This walk-through follows one small designed protein, a minibinder of 75 residues, as its residues are replaced and its fit to a target is predicted again. The target is the Sm ribonucleo-like protein from Bryobacterales, and the sequence shown may be only one domain of it. Proteins of the Sm family are best known as small, ring-forming proteins that often bind RNA.

Target sequence: MPKSKAPAQTFVEPQYLTELVQSKAPVRVKLLTDEEYEGYIEYWDAGFIRLTRTDGPNLFIFKDQIKYIAELKD

Starting binder: GKFPGPAIIIFGPRYGGYSVYALFRQILRRPDLSDEEKLEEARRRLREYFPELSDEDIEFIVEQLREYLRELRRR

Backbone model:
Amino acid sequence: MPKSKAPAQTFVEPQYLTELVQSKAPVRVKLLTDEEYEGYIEYWDAGFIRLTRTDGPNLFIFKDQIKYIAELKD
Amino acid sequence: GKFPGPAIIIFGPRYGGYSVYALFRQILRRPDLSDEEKLEEARRRLREYFPELSDEDIEFIVEQLREYLRELRRR
């Protein structure tokens, strides 16, 4: 393969998070601890998200604890 | 959602999240690669870019990319 590169930043995180908030899309948030939480993102800022869960307490999750956020599809 | 492709953001050791679609859109559009070749390259890059992802995490993301490729073929 050609030369290895560090990934360029995609700069779409704010737009993606805003869409998830507006649509109340169900998401999975996977943490560095391998804990998983499901719910929808109620609001967010530069450092954290507010996750509203259907089956448990709502959470503030710092972004630096997150491996990924994925929209759950049918 | 509103964004094309898999709706996944990965948070690496750097500030801010990475859109999976935006990271891989160039590979996903390669007409010279089979779907499996595209997915193997994505898997390789995920391991390189995000060492904190487990093999299970990577396979989850690769499965979302596979489903996106299947959706493209239905259009």

The structures here are predicted, and every effect on binding comes from a calculation on the modelled interface, not from an experiment. Whether any of these binders works in a test tube is unknown.

In the predicted complex, the binder's first strand lies alongside the last strand of the target. Backbone hydrogen bonds join binder A7, I9 and F11 to target E71, I69 and K67. The side chain of binder F11 reaches target E13, K63, I66 and I69, while binder A7 rests on target Y16 and E71. The binder's second strand and first helix meet the target's N-terminal stretch, where binder Y18 lies against target P7 and Q9, and binder L23 against target P7 and T10. On the third helix, binder D57 forms salt bridges with target K30 and K67, and binder F60 covers target R28, Y68 and A70.

Each variant below carries one or two replacements and is compared with the reference, meaning the best design so far. A variant predicted to bind better becomes the new reference; otherwise the reference stays as it is.

Variant 1: D57W with F60L

Carrying D57W and F60L, the binder is predicted to be greatly impaired in binding relative to the reference, which therefore stays the starting design. Both positions are on the binder's third helix. In the reference, D57 bridges to target K30 and K67, touches Y68, and sits rather close to the like-charged D34. F60 lies over target R28, Y68 and A70. With W57 and L60, the model offers no dependable placement for either residue, so no new contacts can be read. A likely factor is charge: tryptophan cannot replace aspartate's salt bridges to two lysines. The two replacements arrive together, so the loss cannot be divided between them.

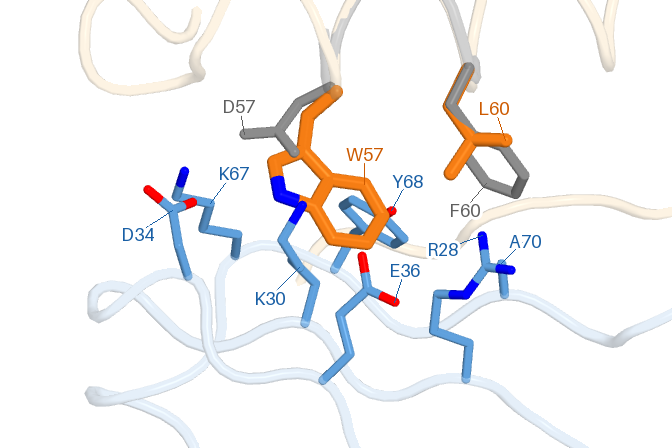
Binder D57W and F60L, laid onto the earlier design's pose, with the old side chains gray, the new ones orange and target residues including K30, K67, Y68 and A70 blue. The close-ups each come from a single predicted structure, whose polar contacts are dashed; only those that persist from model to model count as bonds in the text.

Variant 2: E41N with R44V

What E41N and R44V together do to predicted binding is weaken it, and the reference is unchanged. Both residues are on the binder's second helix, and neither has a steady contact with the target before or after. The differences appear elsewhere: binder F11 gains a side-chain contact with target K67, the backbone of binder E52 gains a hydrogen bond to K67, and binder I8 loses its contact with target Y68. These mixed shifts don't explain the result.

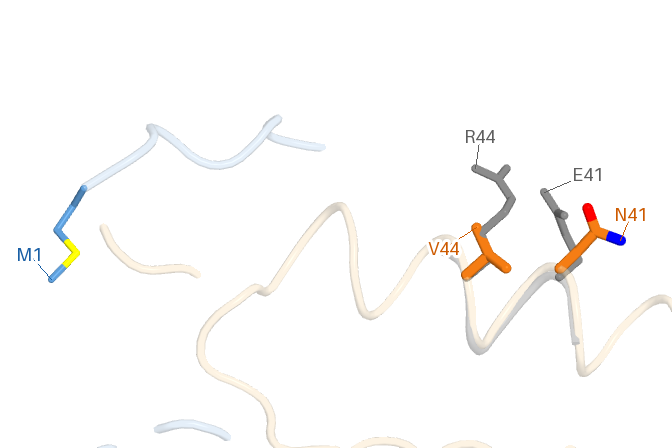
Binder E41N and R44V on the second helix, with target M1.

Variant 3: Y49Q

Carrying Y49Q, the binder is predicted to bind worse than the reference, so Y49 stays. This residue is on the second helix, where its ring lies against target P7. Q49 still touches P7, but nearby binder Y18 loses its contact with target Q9. Binder E71 gains a salt bridge with target K73, which evidently doesn't make up the difference in the calculation. One plausible reading is that a flat aromatic ring suits a proline better than glutamine's polar chain does.

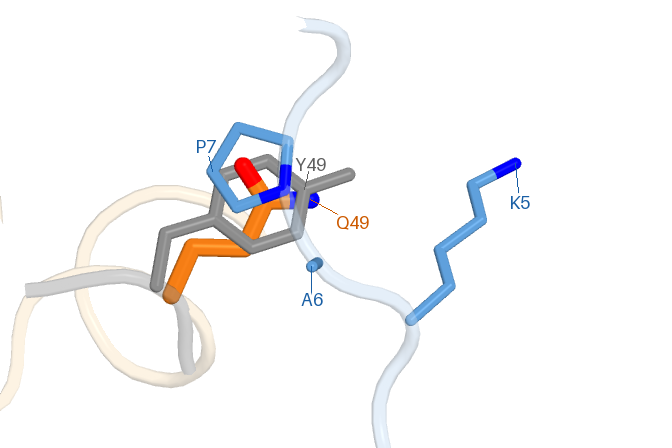
Binder Y49Q beside target K5, A6 and P7.

Variant 4: E41L

With E41L, the binder may well bind the target less avidly, according to the prediction, and E41 is kept. This replacement tests position 41 alone, again on the second helix and again without steady target contact in either form. Two contacts disappear at a distance: binder F3 no longer touches target Q15, and the backbone of binder Y15 loses its hydrogen bond to target Q9. How a leucine at position 41 would cause either loss is not visible in the contacts.

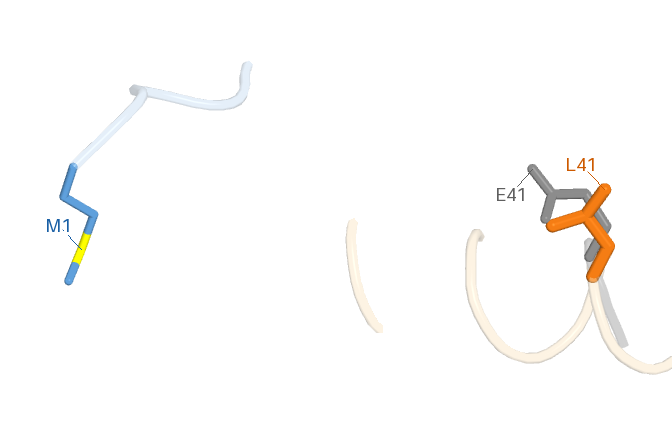
Binder E41L, with target M1.

Variant 5: F11H with L53M

Carrying F11H and L53M, the binder is predicted to be impaired in binding relative to the reference, and neither replacement is kept. Position 11 is on the first strand, and position 53 is in the loop before the third helix. H11 hydrogen-bonds to target E13 and to the backbone of K63, and its own backbone stays paired with K67. However, its side chain no longer rests on target E13 or I69. M53 moves its contact from target K67 to Y68. Binder E52 also loses its contact with target L32. Histidine's smaller, more polar ring may fill this partly greasy site less well than phenylalanine, though L53M could share the blame.

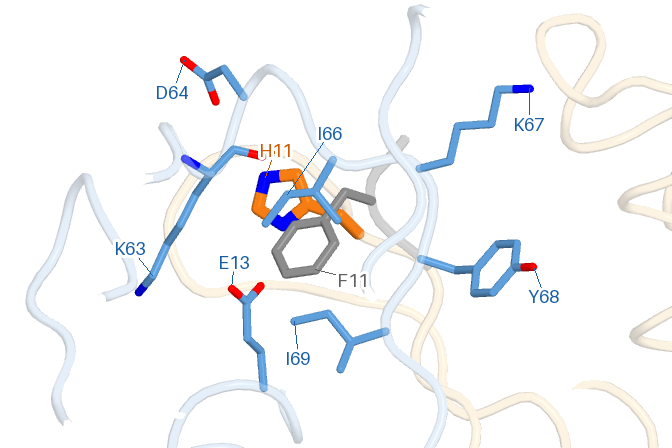
Binder F11H among target E13, K63, I66 and I69.

Variant 6: F11Y with E67K

What F11Y and E67K together do to predicted binding is strengthen it. Both are carried forward, and the reference now has Y11 and K67. Y11 keeps the contacts F11 had with target E13, K63, I66 and I69, along with the backbone pairing to target K67, and adds a hydrogen bond to E13. Binder position 67, on the third helix, has no steady target contact with either side chain. Tyrosine may help by keeping the aromatic ring while adding a polar group that E13 can engage. Still, E67K comes along with it, so the gain belongs to the pair.

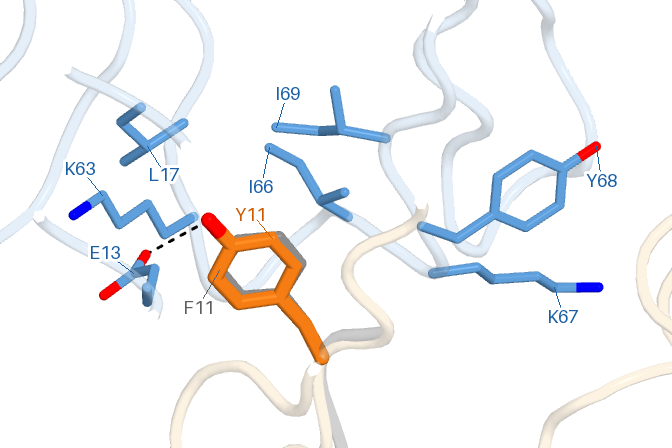
Binder F11Y among target E13, K63, I66 and I69.

Variant 7: F3L with G17P

Carrying F3L and G17P, the binder is predicted to bind about like the reference, so neither replacement is carried forward. In the loop before the first strand, L3 keeps the contacts of F3 with target Q15, Y16 and E19. On the second strand, the backbone of G17 gives up its hydrogen bond to target Q9, while P17 instead touches target E13. Leucine's greasy side chain may be an adequate stand-in for phenylalanine here, but a pair that comes out even could also hide two opposing effects.

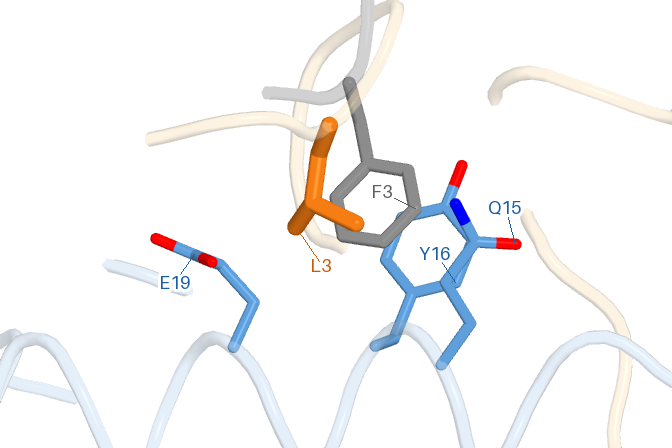
Binder F3L against target Q15, Y16 and E19.

Variant 8: D57M

With D57M, the binder may well bind the target much less avidly, by prediction, and D57 stays. Here the third-helix aspartate is replaced alone. The reference side chain has salt bridges to target K30 and K67, contact with Y68, and an unfavorable neighbor in D34. For M57 the model gives no placement worth trusting. Methionine has no charge, so the likeliest inference is that losing the attraction to two lysines costs more than escaping D34 gains.

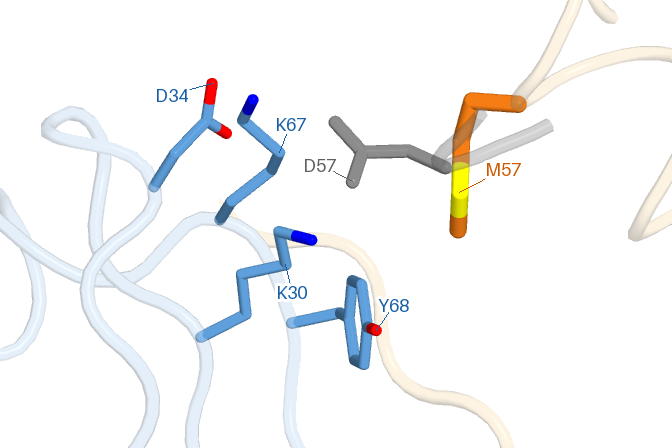
Binder D57M near target K30, D34, K67 and Y68.

Variant 9: Y18F with D57H

Carrying Y18F and D57H, the binder is predicted to be greatly impaired in binding relative to the reference, which is unchanged. On the second strand, the side chain of Y18 hydrogen-bonds to the backbone of target P7 and touches P7 and Q9. D57 has its two lysine bridges. Neither F18 nor H57 is placed reliably in the model. Phenylalanine lacks tyrosine's hydroxyl, and histidine lacks aspartate's negative charge, so either change could plausibly contribute. The pair does not show how much each one matters.

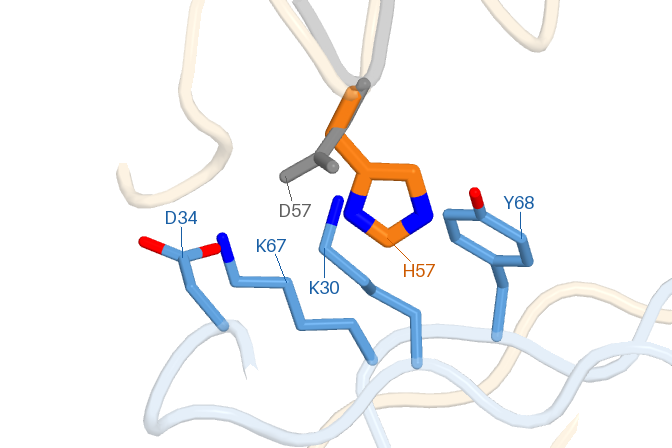
Binder D57H, laid onto the earlier design's pose, near target K30, D34, K67 and Y68.

Variant 10: A7T

What A7T does to predicted binding is strengthen it, and T7 joins Y11 and K67 in the reference. On the first strand, A7 touches target Y16 and E71 and pairs through its backbone with E71. T7 keeps all of this, reaches target L20 as well, and adds a side-chain hydrogen bond to E71. The replacement stands alone, so the predicted gain is its own. Threonine is larger than alanine and has a polar group, which fits both new contacts.

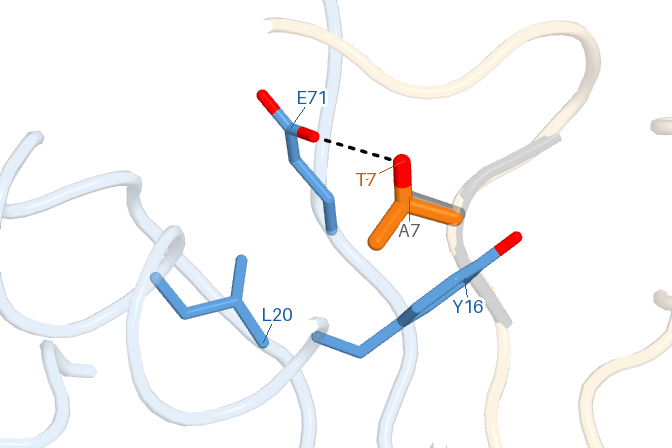
Binder A7T with target Y16, L20 and E71.

Variant 11: Y11L with E48K

Carrying Y11L and E48K, the binder is predicted to bind far worse than the reference, so Y11 and E48 remain. Y11 has a hydrogen bond to target E13 and broad contact with E13, K63, I66 and I69. L11 keeps only faint contact with target K67 and Y68. The whole binder shifts, and the backbone pairing with target E71 passes from T7 to I8. On the second helix, position 48 is marginal in both forms, grazing target K5 as glutamate and S4 as lysine. Leucine's lack of a ring and a polar group may be what loosens this site, although E48K is not ruled out.

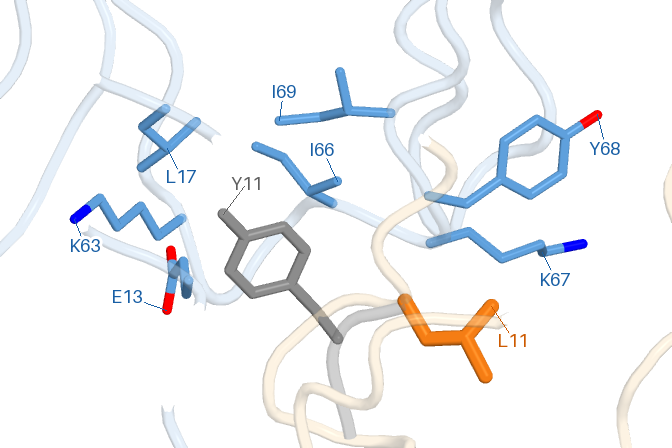
Binder Y11L among target E13, K63, I66, K67 and Y68.

Variant 12: G1P with F50Y

With G1P and F50Y, the binder may well bind the target much less avidly, by prediction, and the reference keeps G1 and F50. At the binder's first residue, glycine and proline alike make only faint contact with target E19. In the loop after the second helix, F50 grazes target P7, and Y50 has no steady contact. The larger losses are on the second strand: the backbones of binder G17 and S19 lose hydrogen bonds to target Q9 and T10, and the side chain of Y18 loses its bond to the backbone of P7. Those losses fit a weaker interface, but the contacts don't show which replacement sets them off.

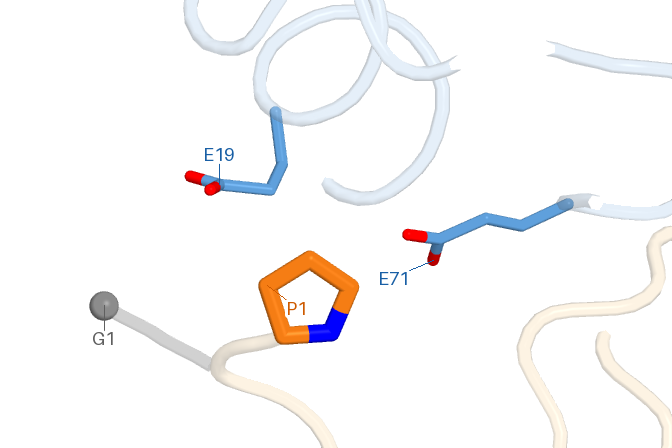
Binder G1P near target E19 and E71, with the old binder laid onto the new pose.

Variant 13: T7I with F60W

Carrying T7I and F60W, the binder is predicted to be improved in binding relative to the reference. Both are carried forward, giving a reference with I7, Y11, W60 and K67. I7 gives up threonine's side-chain hydrogen bond to target E71 but keeps its contacts with Y16, L20 and E71 and the backbone pairing. On the third helix, W60 keeps phenylalanine's contacts with target R28, Y68 and A70 and adds L72. Tryptophan's larger aromatic surface may account for some of the gain, but the two replacements are not separated.

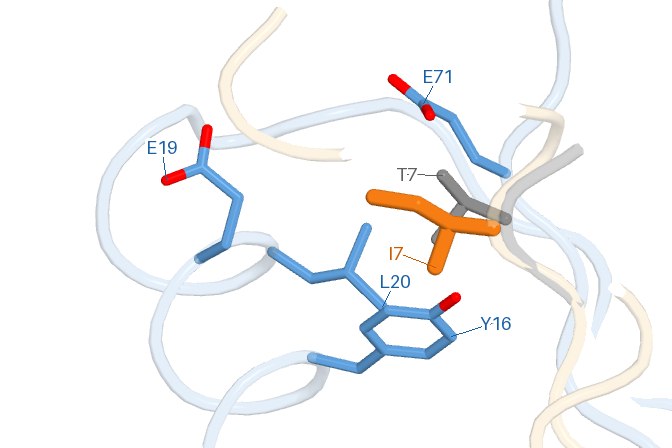
Binder T7I with target Y16, E19, L20 and E71.

Variant 14: I7T with G17P

What I7T and G17P together do to predicted binding is weaken it, so I7 and G17 stay. T7 recovers the side-chain hydrogen bond to target E71 but loses contact with L20. P17 touches target E13, while the backbone hydrogen bond from position 17 to Q9 is gone. Small gains elsewhere, binder I8 on target Y68 and binder Y15 on A6, do not offset the loss. Isoleucine may suit the greasy L20 better than threonine does, but G17P clouds that reading.

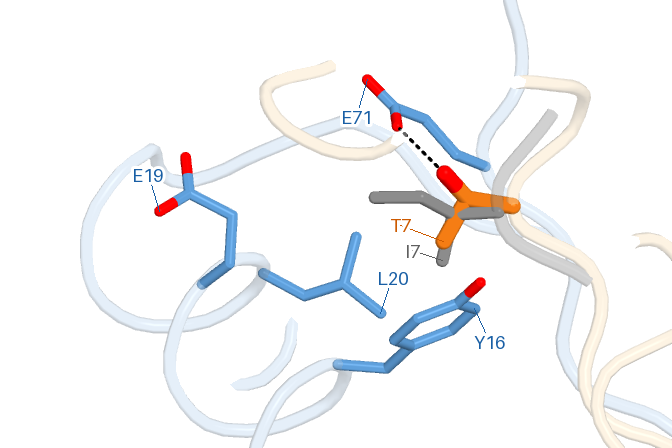
Binder I7T with target Y16, E19, L20 and E71.

Variant 15: S19V

Carrying S19V, the binder is predicted to bind worse than the reference, and S19 is kept. On the second strand, the backbone of S19 hydrogen-bonds to target T10, and its side chain bonds to and touches Y16. V19 still touches Y16 and gains V12, but both hydrogen bonds are lost. On the neighboring strand, binder I9 also loses contact with Y16. Valine has no polar group to replace serine's bond to Y16, which is a plausible cause of the drop.

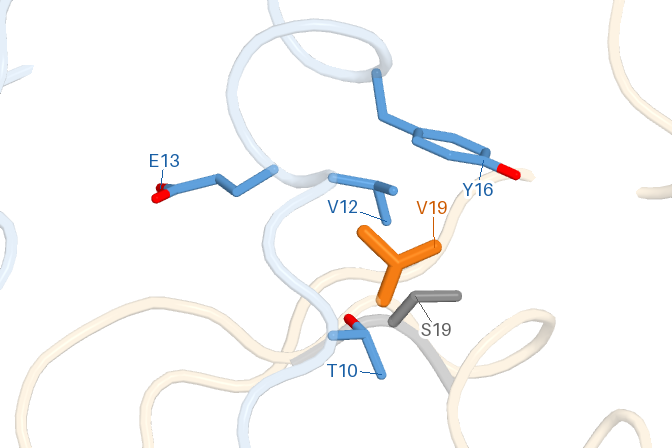
Binder S19V near target T10, V12, E13 and Y16.

Variant 16: K67M

With K67M, the binder may well bind the target much less avidly, by prediction, so binder K67 stays. This third-helix position has no steady target contact as lysine or as methionine. Changes appear at the other end of the interface: binder I7 shifts its side-chain contact from target E71 to E19, K2 loses E19, and I8 loses A70. Methionine does remove a positive charge, but the contacts do not show why that should cost so much.

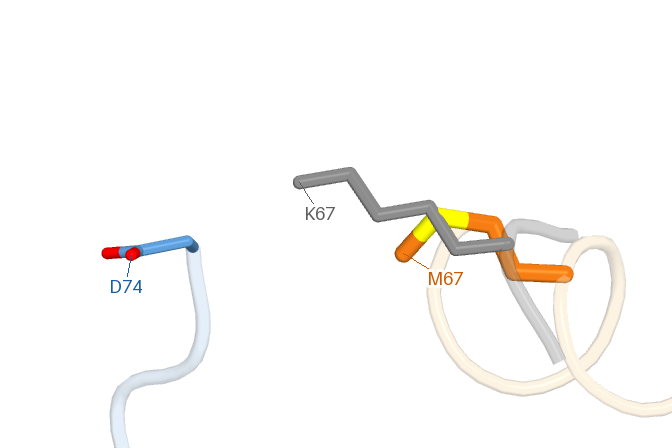
Binder K67M, with target D74.

Variant 17: Y18T

Carrying Y18T, the binder is predicted to be greatly impaired in binding relative to the reference, which keeps Y18. The tyrosine hydrogen-bonds through its side chain to the backbone of target P7 and lies against P7 and Q9. T18 only grazes target P7, A8 and T10. Binder G17 loses its backbone hydrogen bond to Q9, and L23 loses contact with T10. Binder E48, Y49 and F50 gain contacts with target K5 or P7, without rescuing the prediction. Threonine is probably too small to cover what the tyrosine ring covers.

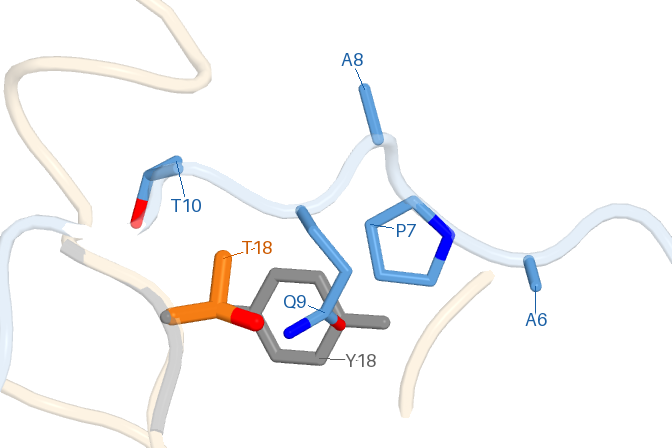
Binder Y18T near target P7, A8, Q9 and T10.

Variant 18: G17P with E52M

What G17P and E52M together do to predicted binding is weaken it greatly, and both original residues stay. P17 again exchanges the backbone hydrogen bond to target Q9 for a contact with E13. In the loop before the third helix, M52 keeps E52's contact with target L32 and its backbone hydrogen bond to K67. Binder L23 loses contact with target T10, while Y15 and Y18 make small gains. Losing the Q9 bond may contribute, but the contacts do not account for so large a drop.

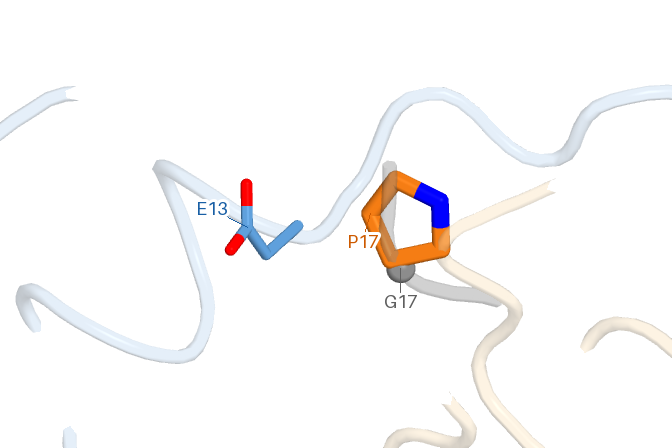
Binder G17P beside target E13.

Variant 19: E48F

Carrying E48F, the binder is predicted to bind about like the reference, so E48 stays. On the second helix, E48 only grazes target S4, whereas F48 settles against K5. The backbone of binder Y15 also regains a hydrogen bond to target Q9, and F50 touches P7. These extra contacts bring no predicted benefit, perhaps because this spot lies at the margin of the interface.

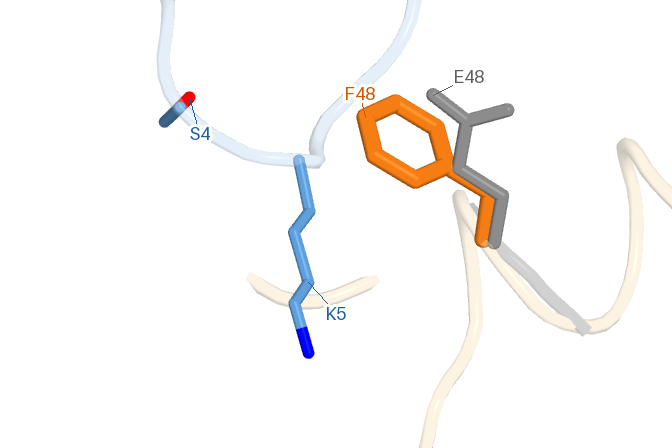
Binder E48F near target S4 and K5.

The best design overall is therefore the reference set by variant 13. It differs from the starting binder by A7I, F11Y, F60W and E67K, and its predicted binding is far better than the start's.

Final binder: GKFPGPIIIIYGPRYGGYSVYALFRQILRRPDLSDEEKLEEARRRLREYFPELSDEDIEWIVEQLRKYLRELRRR

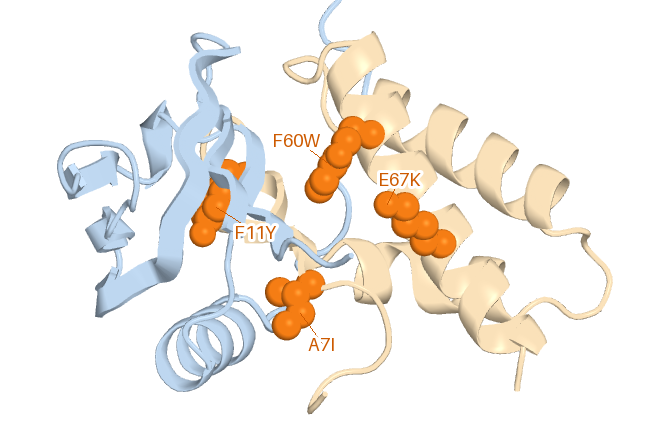
The whole final complex, with the target pale blue, the binder pale orange, and the side chains that differ from the start shown as orange spheres.

What this target favors in a binder

The predictions favor a binder strand that pairs with the target's last strand at K67, I69 and E71 and points well-chosen side chains at the helix beside it. At binder position 7, a side chain larger than alanine is favored: threonine helps on its own, and isoleucine is in the best design, though it was only tried alongside other replacements. At position 11, the favored residue is an aromatic one that can also hydrogen-bond to target E13. Tyrosine fits that description, while histidine and leucine do worse, each in a pair.

On the third helix, the clearest need is a negative charge at binder position 57, facing target K30 and K67. Methionine alone is costly there, and tryptophan and histidine fail in pairs. Three residues along, a broad aromatic side chain at position 60 seems to suit target R28, Y68, A70 and L72, with tryptophan in the best design. Position 67 favors lysine over methionine, for reasons the contacts leave open.

Against the target's N-terminal stretch, the predictions favor tyrosine at binder position 18, serine at 19 and tyrosine at 49. They advise against threonine, valine and glutamine, respectively, each tested alone. Proline at position 17 repeatedly loses the hydrogen bond to target Q9; its partners blur its cost, but it never brings a gain.

Two cautions remain. A residue without target contact is not automatically free to change, as positions 41 and 67 show. Nor does a new contact guarantee better predicted binding, as position 48 shows. The choices most worth protecting are the charge at 57 and the tyrosine at 18, where single replacements bring large predicted losses.